# A minibinder against an SMI1/KNR4 family protein

Let's begin with a phenylalanine. It sat on a loop of our target, an SMI1/KNR4 family protein from Gammaproteobacteria, with the first helix of a 65-residue minibinder resting against it.

The target sequence: MRSFKSPEDLKSFPSDHPAKPLLTELVNGLTTFEGYDPDADGWVVLIDEGDIDKPLIDLWDDWTLLDVPWEGVMKVDGFYEVIFLANNQFGIVFVVPIQPWLPPHYRSALEEHLDP

The starting binder: RRESELFLFFLAAQSGGNPELFAAYMDAYEKFVENNDDGDGELSPEEIRELFRLFAKIKEEFRQQ

Predicted structure:
Amino acid sequence: MRSFKSPEDLKSFPSDHPAKPLLTELVNGLTTFEGYDPDADGWVVLIDEGDIDKPLIDLWDDWTLLDVPWEGVMKVDGFYEVIFLANNQFGIVFVVPIQPWLPPHYRSALEEHLDP
Amino acid sequence: RRESELFLFFLAAQSGGNPELFAAYMDAYEKFVENNDDGDGELSPEEIRELFRLFAKIKEEFRQQ
């Protein structure tokens, strides 16, 4: 998984990756906000296939993506944007590719939220 | 830290730097909070889910312009 907190993080990310346009939009939005501080406010995390069973060690030592008590979801151009608000301390936008490797119960929960 | 301040940063991200879209998000958020008078200034999990559905609708409408 990769965290995006500034335009610098985008520079090293492949320009032909399908998520690049969405990640660029999200980071541009955050960095044009006056007083933005990713450690106090939040940031963007791109999820890949290998990340589903992987601990979110940058967030919580014992949590996987499936353990996150997300608060909202949006669907944009082949991705879910899964929104997590950590007890009003900070926020994470998880960019999750809509792919067959997503656990079926996880995808179903997101789709039910989008269209109950 | 206030829930409203946290939403500001997420809505800034969702705006992609478009000030009209950000303003539309903020207007909807403020009206939603006013209409959900629970007296504590905090939204329930169900209200938060409704709010994100509203934001998704707003984004969709902007993209169709």
């Amino acid at each position: 998984m990769r965290s995006f907190k500034s335009p610098e993080d985008l520079k090293s990310f492949p320009s032909d990756h399908p998520a690049k346009p969405l990640l660029t939009e999200l980071v541009n939005g955050l960095t044009t906000f006056e007083g933005y501080d990713p450690d106090a406010d939040g940031w963007v995390v791109l999820i890949d296939e290998g990340d589903i069973d992987k601990p979110l060690i940058d967030l919580w030592d014992d949590w996987t993506l499936l353990d996150v008590p997300w608060e909202g979801v949006m669907k944009v151009d082949g991705f879910y944007e899964v929104i997590f608000l950590a007890n009003n301390q900070f926020g994470i936008v998880f960019v999750v590719p809509i792919q067959p490797w997503l656990p079926p119960h996880y995808r179903s929960a997101l789709e039910e939220h989008l269209d109950p | 830290r206030r829930e409203s301040e946290l939403f500001l940063f997420f809505l800034a991200a969702q705006s992609g730097g478009n000030p009209e879209l950000f303003a539309a998000y903020m207007d909807a958020y403020e009206k939603f909070v006013e209409n959900n008078d629970d007296g504590d200034g905090e939204l329930s999990p169900e209200e938060i889910r409704e709010l994100f559905r509203l934001f998704a609708k707003i984004k969709e409408e902007f993209r169709q312009q």

Every structure and every change in binding here was computed, and none was measured at the bench.

That phenylalanine was the target's Phe33. The binder's helix 1 also covered hydrophobic strand residues, including target Ile83, Leu85 and Val93, while helix 3 reached target Met74, Glu81 and His113. In each trial, a script made one or more swaps in the best design so far, which I'll call the reference.

## Helix 1 and the polar edges

Trial 1 combined Q14I and R63H. In this variant, the binder's predicted hold on the target was about unchanged, and the starting design remained the reference. Ile14 still touched target Met74 but lacked glutamine's hydrogen bond to target Glu81, and His63 gave up arginine's salt bridge to target Asp77. Apparently those polar links were dispensable here.

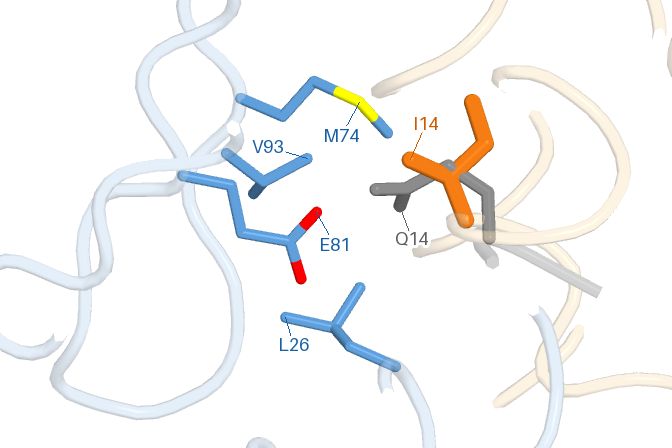
Q14I, with the old side chain in gray, the new one in orange, and target Leu26, Met74, Glu81 and Val93 in blue. Throughout, dashed lines are the polar contacts of just the one model drawn; the discussion ignores those that don't recur across predictions.

Trial 2 brought A12H and A13M. This binder was predicted to bind more tightly, and it became the reference. His12 kept alanine's contact with target Phe33, added Thr32 and hydrogen-bonded to the backbone of Gly29. Met13 reached beyond target Leu26 and Leu30 to Val93. The larger side chains probably used space the alanines had left empty, though we can't divide the credit.

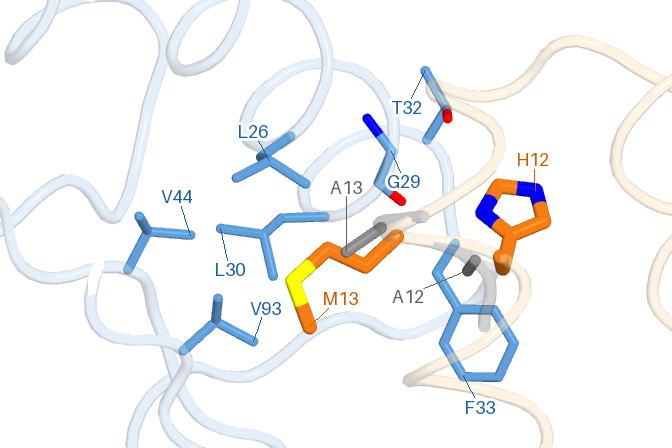
A13M and A12H beside target Leu26, Gly29, Leu30, Thr32, Phe33 and Val93.

Trial 3 introduced E3Q alone. Binding was predicted to improve, and the swap was carried forward. Glu3 had simply rested against target Asn88, whereas Gln3 also hydrogen-bonded to it. An amide can donate a hydrogen bond as well as accept one, and shedding a negative charge may also have suited this acidic target.

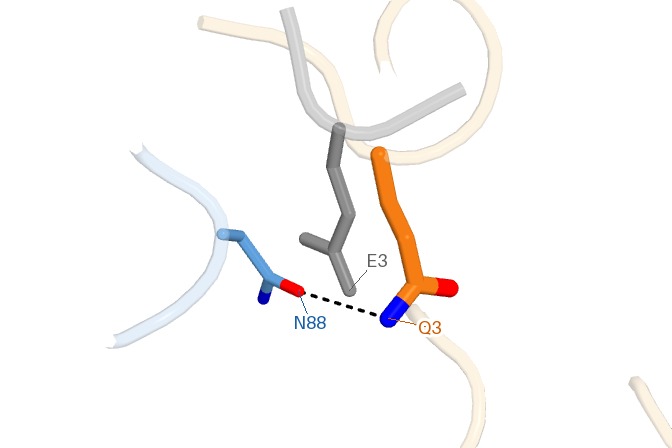
E3Q next to target Asn88.

## The strand surface and the Phe33 loop

Trial 4 put F52E into helix 3. The target was predicted to find this a far looser partner. Phe52 had lain against target Glu71, Gly72, Ile83 and Leu85, while the variant could not be placed reliably. The likely cost was trading a hydrophobic ring for a negative charge on a greasy surface, beside another glutamate.

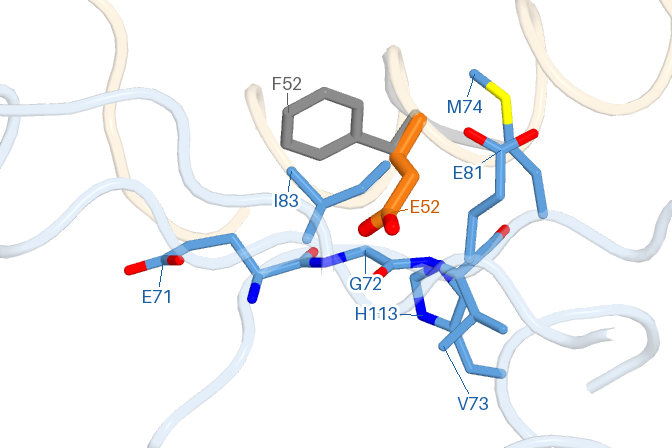
F52E laid onto the earlier design's pose, near target Glu71, Gly72, Met74 and Ile83.

Trial 5 tried F9M, M13F and R53N. Binding was expected to be far weaker than the reference's. Phe9 had nestled among target Leu30, Phe33 and Tyr36, Met13 had reached target Val44 and Val93, and Arg53 had hydrogen-bonded to the backbone of target His113. With all these disturbed and no trustworthy pose, no single swap could be blamed.

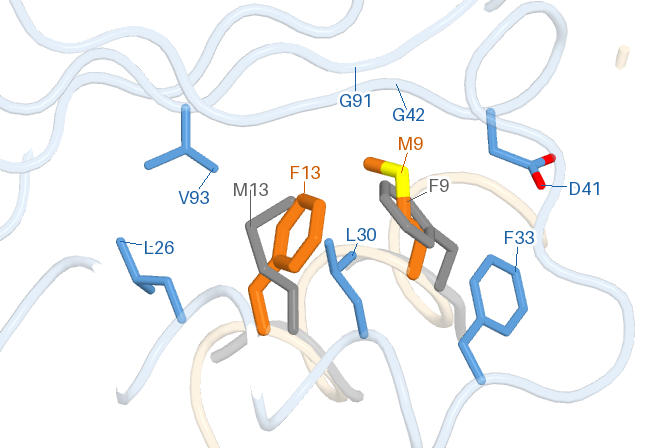
M13F and F9M with target Leu26, Leu30, Phe33 and Val93.

Trial 6 paired F9M with K59R. The modelled interaction was weakened, so neither was kept. Arg59 reproduced lysine's contacts with target Val76 and Glu81. Met9 retained most of the ring's neighbours but lost target Gly42, and some hydrogen bonds elsewhere disappeared. A flexible methionine may have fitted this aromatic corner less well than a flat ring.

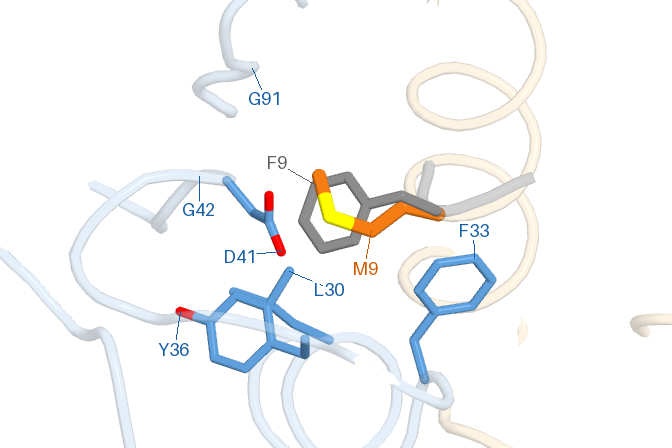
F9M among target Leu30, Phe33, Tyr36, Asp41 and Gly42.

## Helix 3 and the flanking loops

Trial 7 made I48W, F52W and R53S. The binder's predicted hold was far weaker. Trp48 only grazed target Glu71, where isoleucine had packed. Trp52 gained target Met74 but lost Glu71 and Leu85, and Ser53 kept none of arginine's contacts. The tryptophans may have been too bulky, the serine too short, or both.

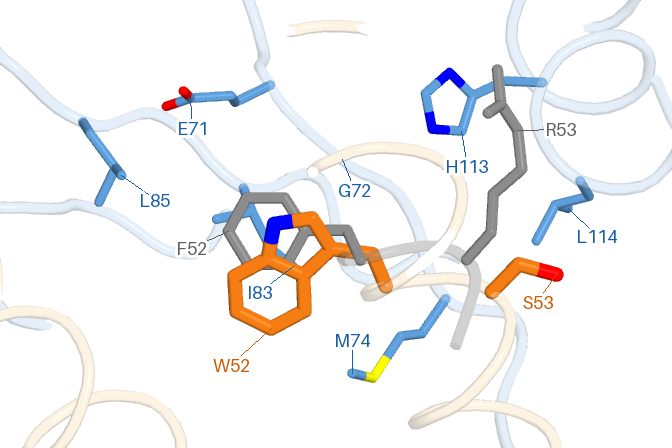
F52W and R53S with target Glu71, Met74, Ile83, Leu85 and His113.

Trial 8 combined R49Q, K57R and K59R. This binder was predicted to bind more tightly and became the reference. Gln49 settled against target His113, giving up arginine's hydrogen bond to the backbone of target Trp70. Position 57 made no lasting target contact before or after, and Arg59 kept lysine's partners, target Val76 and Glu81. The contacts didn't clearly explain the gain.

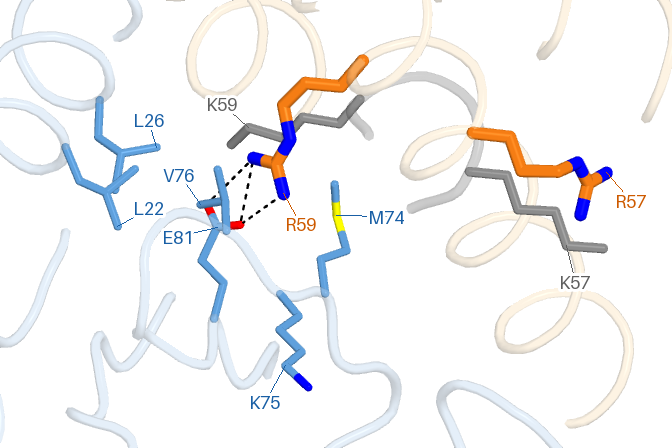
K59R and K57R, shown with target Met74, Lys75, Val76 and Glu81.

Trial 9 introduced F7Y, F9V and R59K. Binding was predicted to weaken, and the reference stood. Tyr7 added a hydrogen bond to target Glu71, and Lys59 a salt bridge to target Glu25. But Val9 touched only target Phe33, abandoning Leu30, Tyr36, Asp41 and Gly42. Plausibly, the new polar links couldn't repay that lost packing.

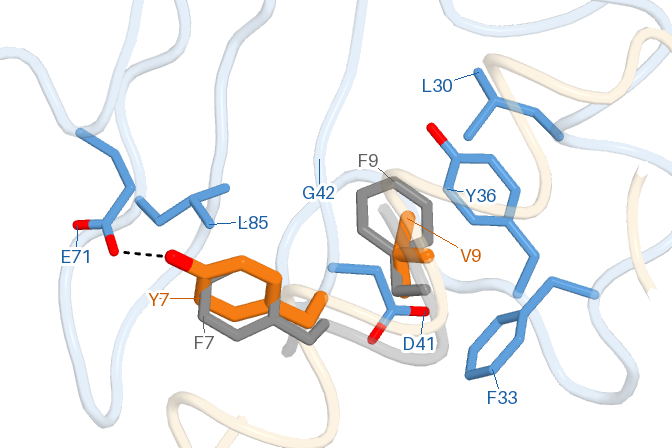
F9V and F7Y with target Leu30, Phe33, Tyr36, Glu71 and Leu85.

Trial 10 built in Q49I, R53G and F55V. The target was expected to find this a looser partner. Ile49 added contact with target Asp115, and Val55 packed against target Met74. Gly53, however, lost arginine's hydrogen bond to target His113 and its contact with Pro116. Glycine also tends to destabilize helices, which may have contributed.

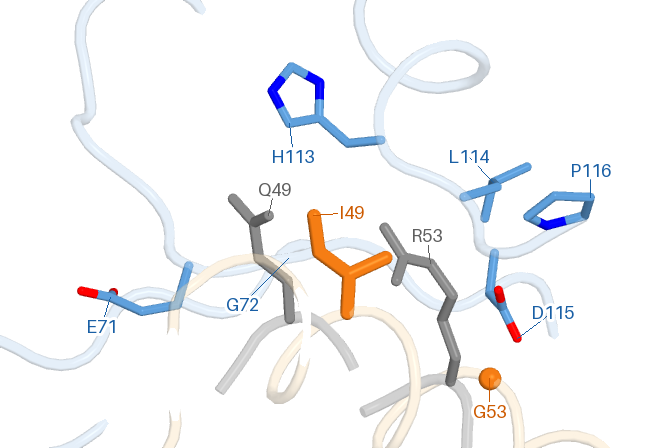
Q49I and R53G near target His113, Leu114, Asp115 and Pro116.

## The helix ends and their neighbours

Trial 11 placed R1K and G16H in the loops flanking helix 1. Binding was expected to be far weaker than the reference's. Lys1 kept the salt bridge to target Asp41 but lost arginine's hydrogen bond to the backbone of target Gln89. His16 engaged target Glu25 and Leu26, on a helix that glycine had only skimmed. Perhaps the binder's loop needed glycine's flexibility, but the contacts alone didn't account for so large a drop.

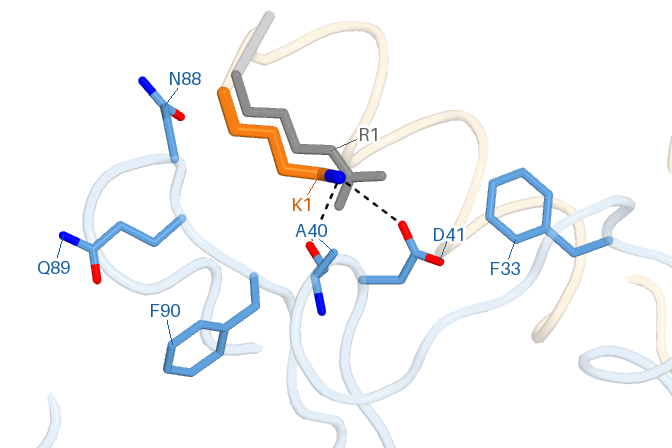
R1K beside target Ala40, Asp41, Asn88 and Gln89.

Trial 12 tried F9V, R53I and R63N. The modelled interaction was greatly weakened, and no dependable pose emerged. The swaps removed the ring beside target Phe33, the arginine bonded to target His113, and the charge paired with target Glu25 and Asp77. Losing these together probably left too little to anchor the binder.

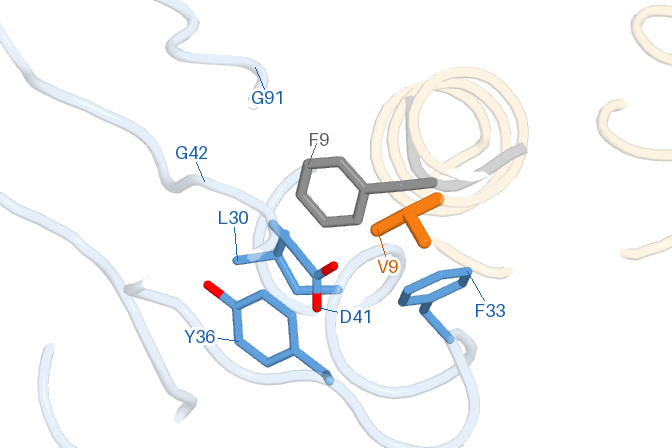
F9V laid onto the earlier design's pose, among target Leu30, Phe33, Tyr36 and Asp41.

Trial 13 made I48N, Q49M and R59T. The binder's computed hold was far weaker, and its pose shifted. Met49 added contact with target Pro116, but Asn48 scarcely reached target Glu71, and Thr59 lost both target Val76 and the salt bridge to Glu81. Position 59 may have needed a long, positive side chain, though this trial didn't isolate it.

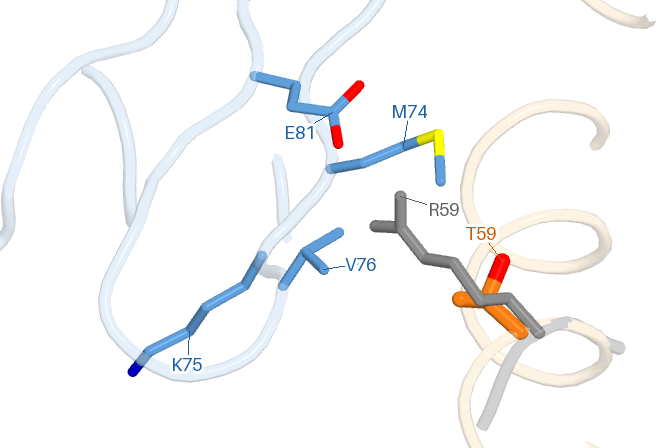
R59T with target Met74, Lys75, Val76 and Glu81.

## The hydrophobic face and the His113 edge

Trial 14 brought L6M, Q14L and F55L. This binder was predicted to bind more tightly and took over as the reference. Met6 kept target Phe90 while exchanging Leu85 and Asn88 for Gln89. Leu14 stayed on target Met74 without the hydrogen bond to Glu81, and Leu55, like its predecessor, only brushed Met74. Elsewhere, binder Phe9 gained target Gly91, while binder Gln3 let go of target Asn88. Helix 1 may have seated better, but no individual swap could claim that.

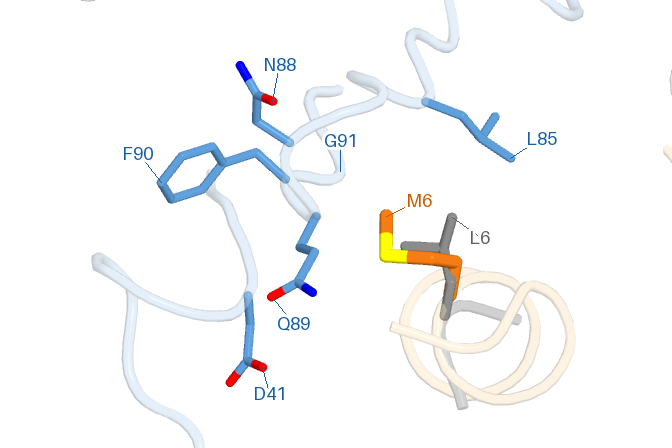
L6M among target Leu85, Asn88, Gln89 and Phe90.

Trial 15 introduced L8Y, Q49L and R53M. Binding was predicted to weaken. Tyr8 made less contact with target Phe33 than leucine had, while Leu49 stayed against target His113. Met53 lost arginine's hydrogen bonds to that histidine's backbone and side chain, suggesting that length without hydrogen-bond donors wasn't enough there.

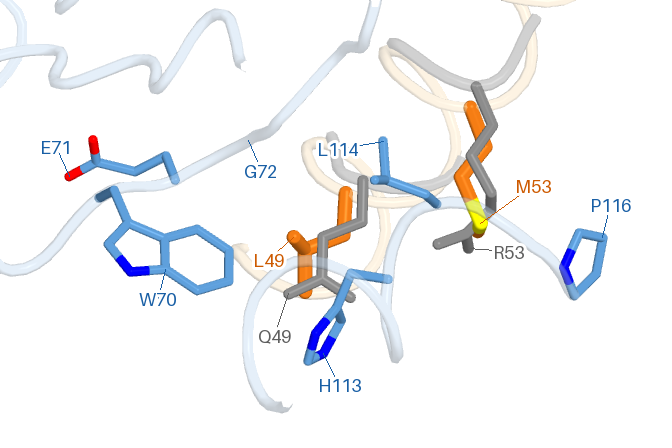
Q49L and R53M near target Glu71, His113, Leu114 and Pro116.

Trial 16 paired M13Y with I48A. The target was predicted to find this a looser partner, so the reference stayed. Tyr13 kept methionine's packing partners and added hydrogen bonds to the backbones of target Trp43 and Val93, while Ala48 nearly lost target Glu71. The cost could have come from burying a bulky, polar ring or from trimming the isoleucine.

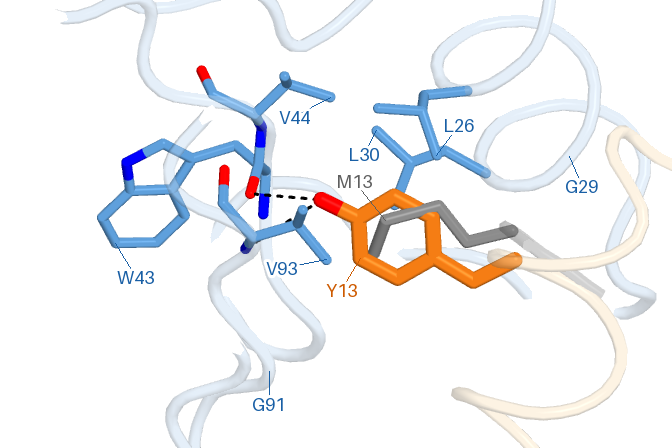
M13Y among target Leu26, Leu30, Trp43, Val44 and Val93.

## The whole interface

The best design came from trial 14. It carried E3Q, L6M, A12H, A13M, Q14L, R49Q, F55L, K57R and K59R. Its predicted binding was far better than the start's, and its interface was modelled with confidence.

The final sequence: RRQSEMFLFFLHMLSGGNPELFAAYMDAYEKFVENNDDGDGELSPEEIQELFRLLARIREEFRQQ

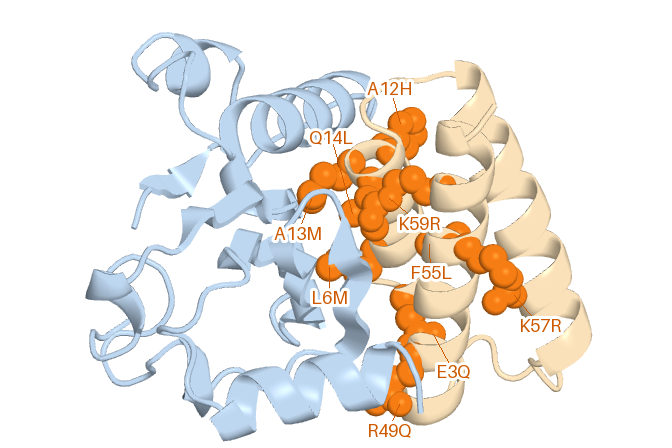
The final complex, with the target in pale blue, the binder in pale orange, and side chains that differ from the start as orange spheres.

So what did this target want? On helix 1, the predictions favored a broad hydrophobic face: Phe9 beside target Phe33 and Tyr36, Met13 reaching target Val44 and Val93, and Phe10, never swapped, over the target's strands. His12 supplied hydrogen bonds at the rim, and Met6 and Leu14 arrived within one favorable set. Neutral glutamine was preferred to glutamate at position 3, the only gain traced to a single swap.

On helix 3, the predictions favored Ile48 against target Glu71, Phe52 on target Met74 and Ile83, Arg53 hydrogen-bonding to target His113, and a long, positive residue at 59 facing target Glu81.

The clearest thing to avoid was a negative charge at binder position 52. Every variant that replaced Phe9, Ile48 or Arg53, or put an aromatic ring at 13, also had weaker predicted binding, though always alongside other swaps. Added hydrogen bonds were no guarantee of improvement: the predictions favored filling space along helix 1 while leaving those anchors in place.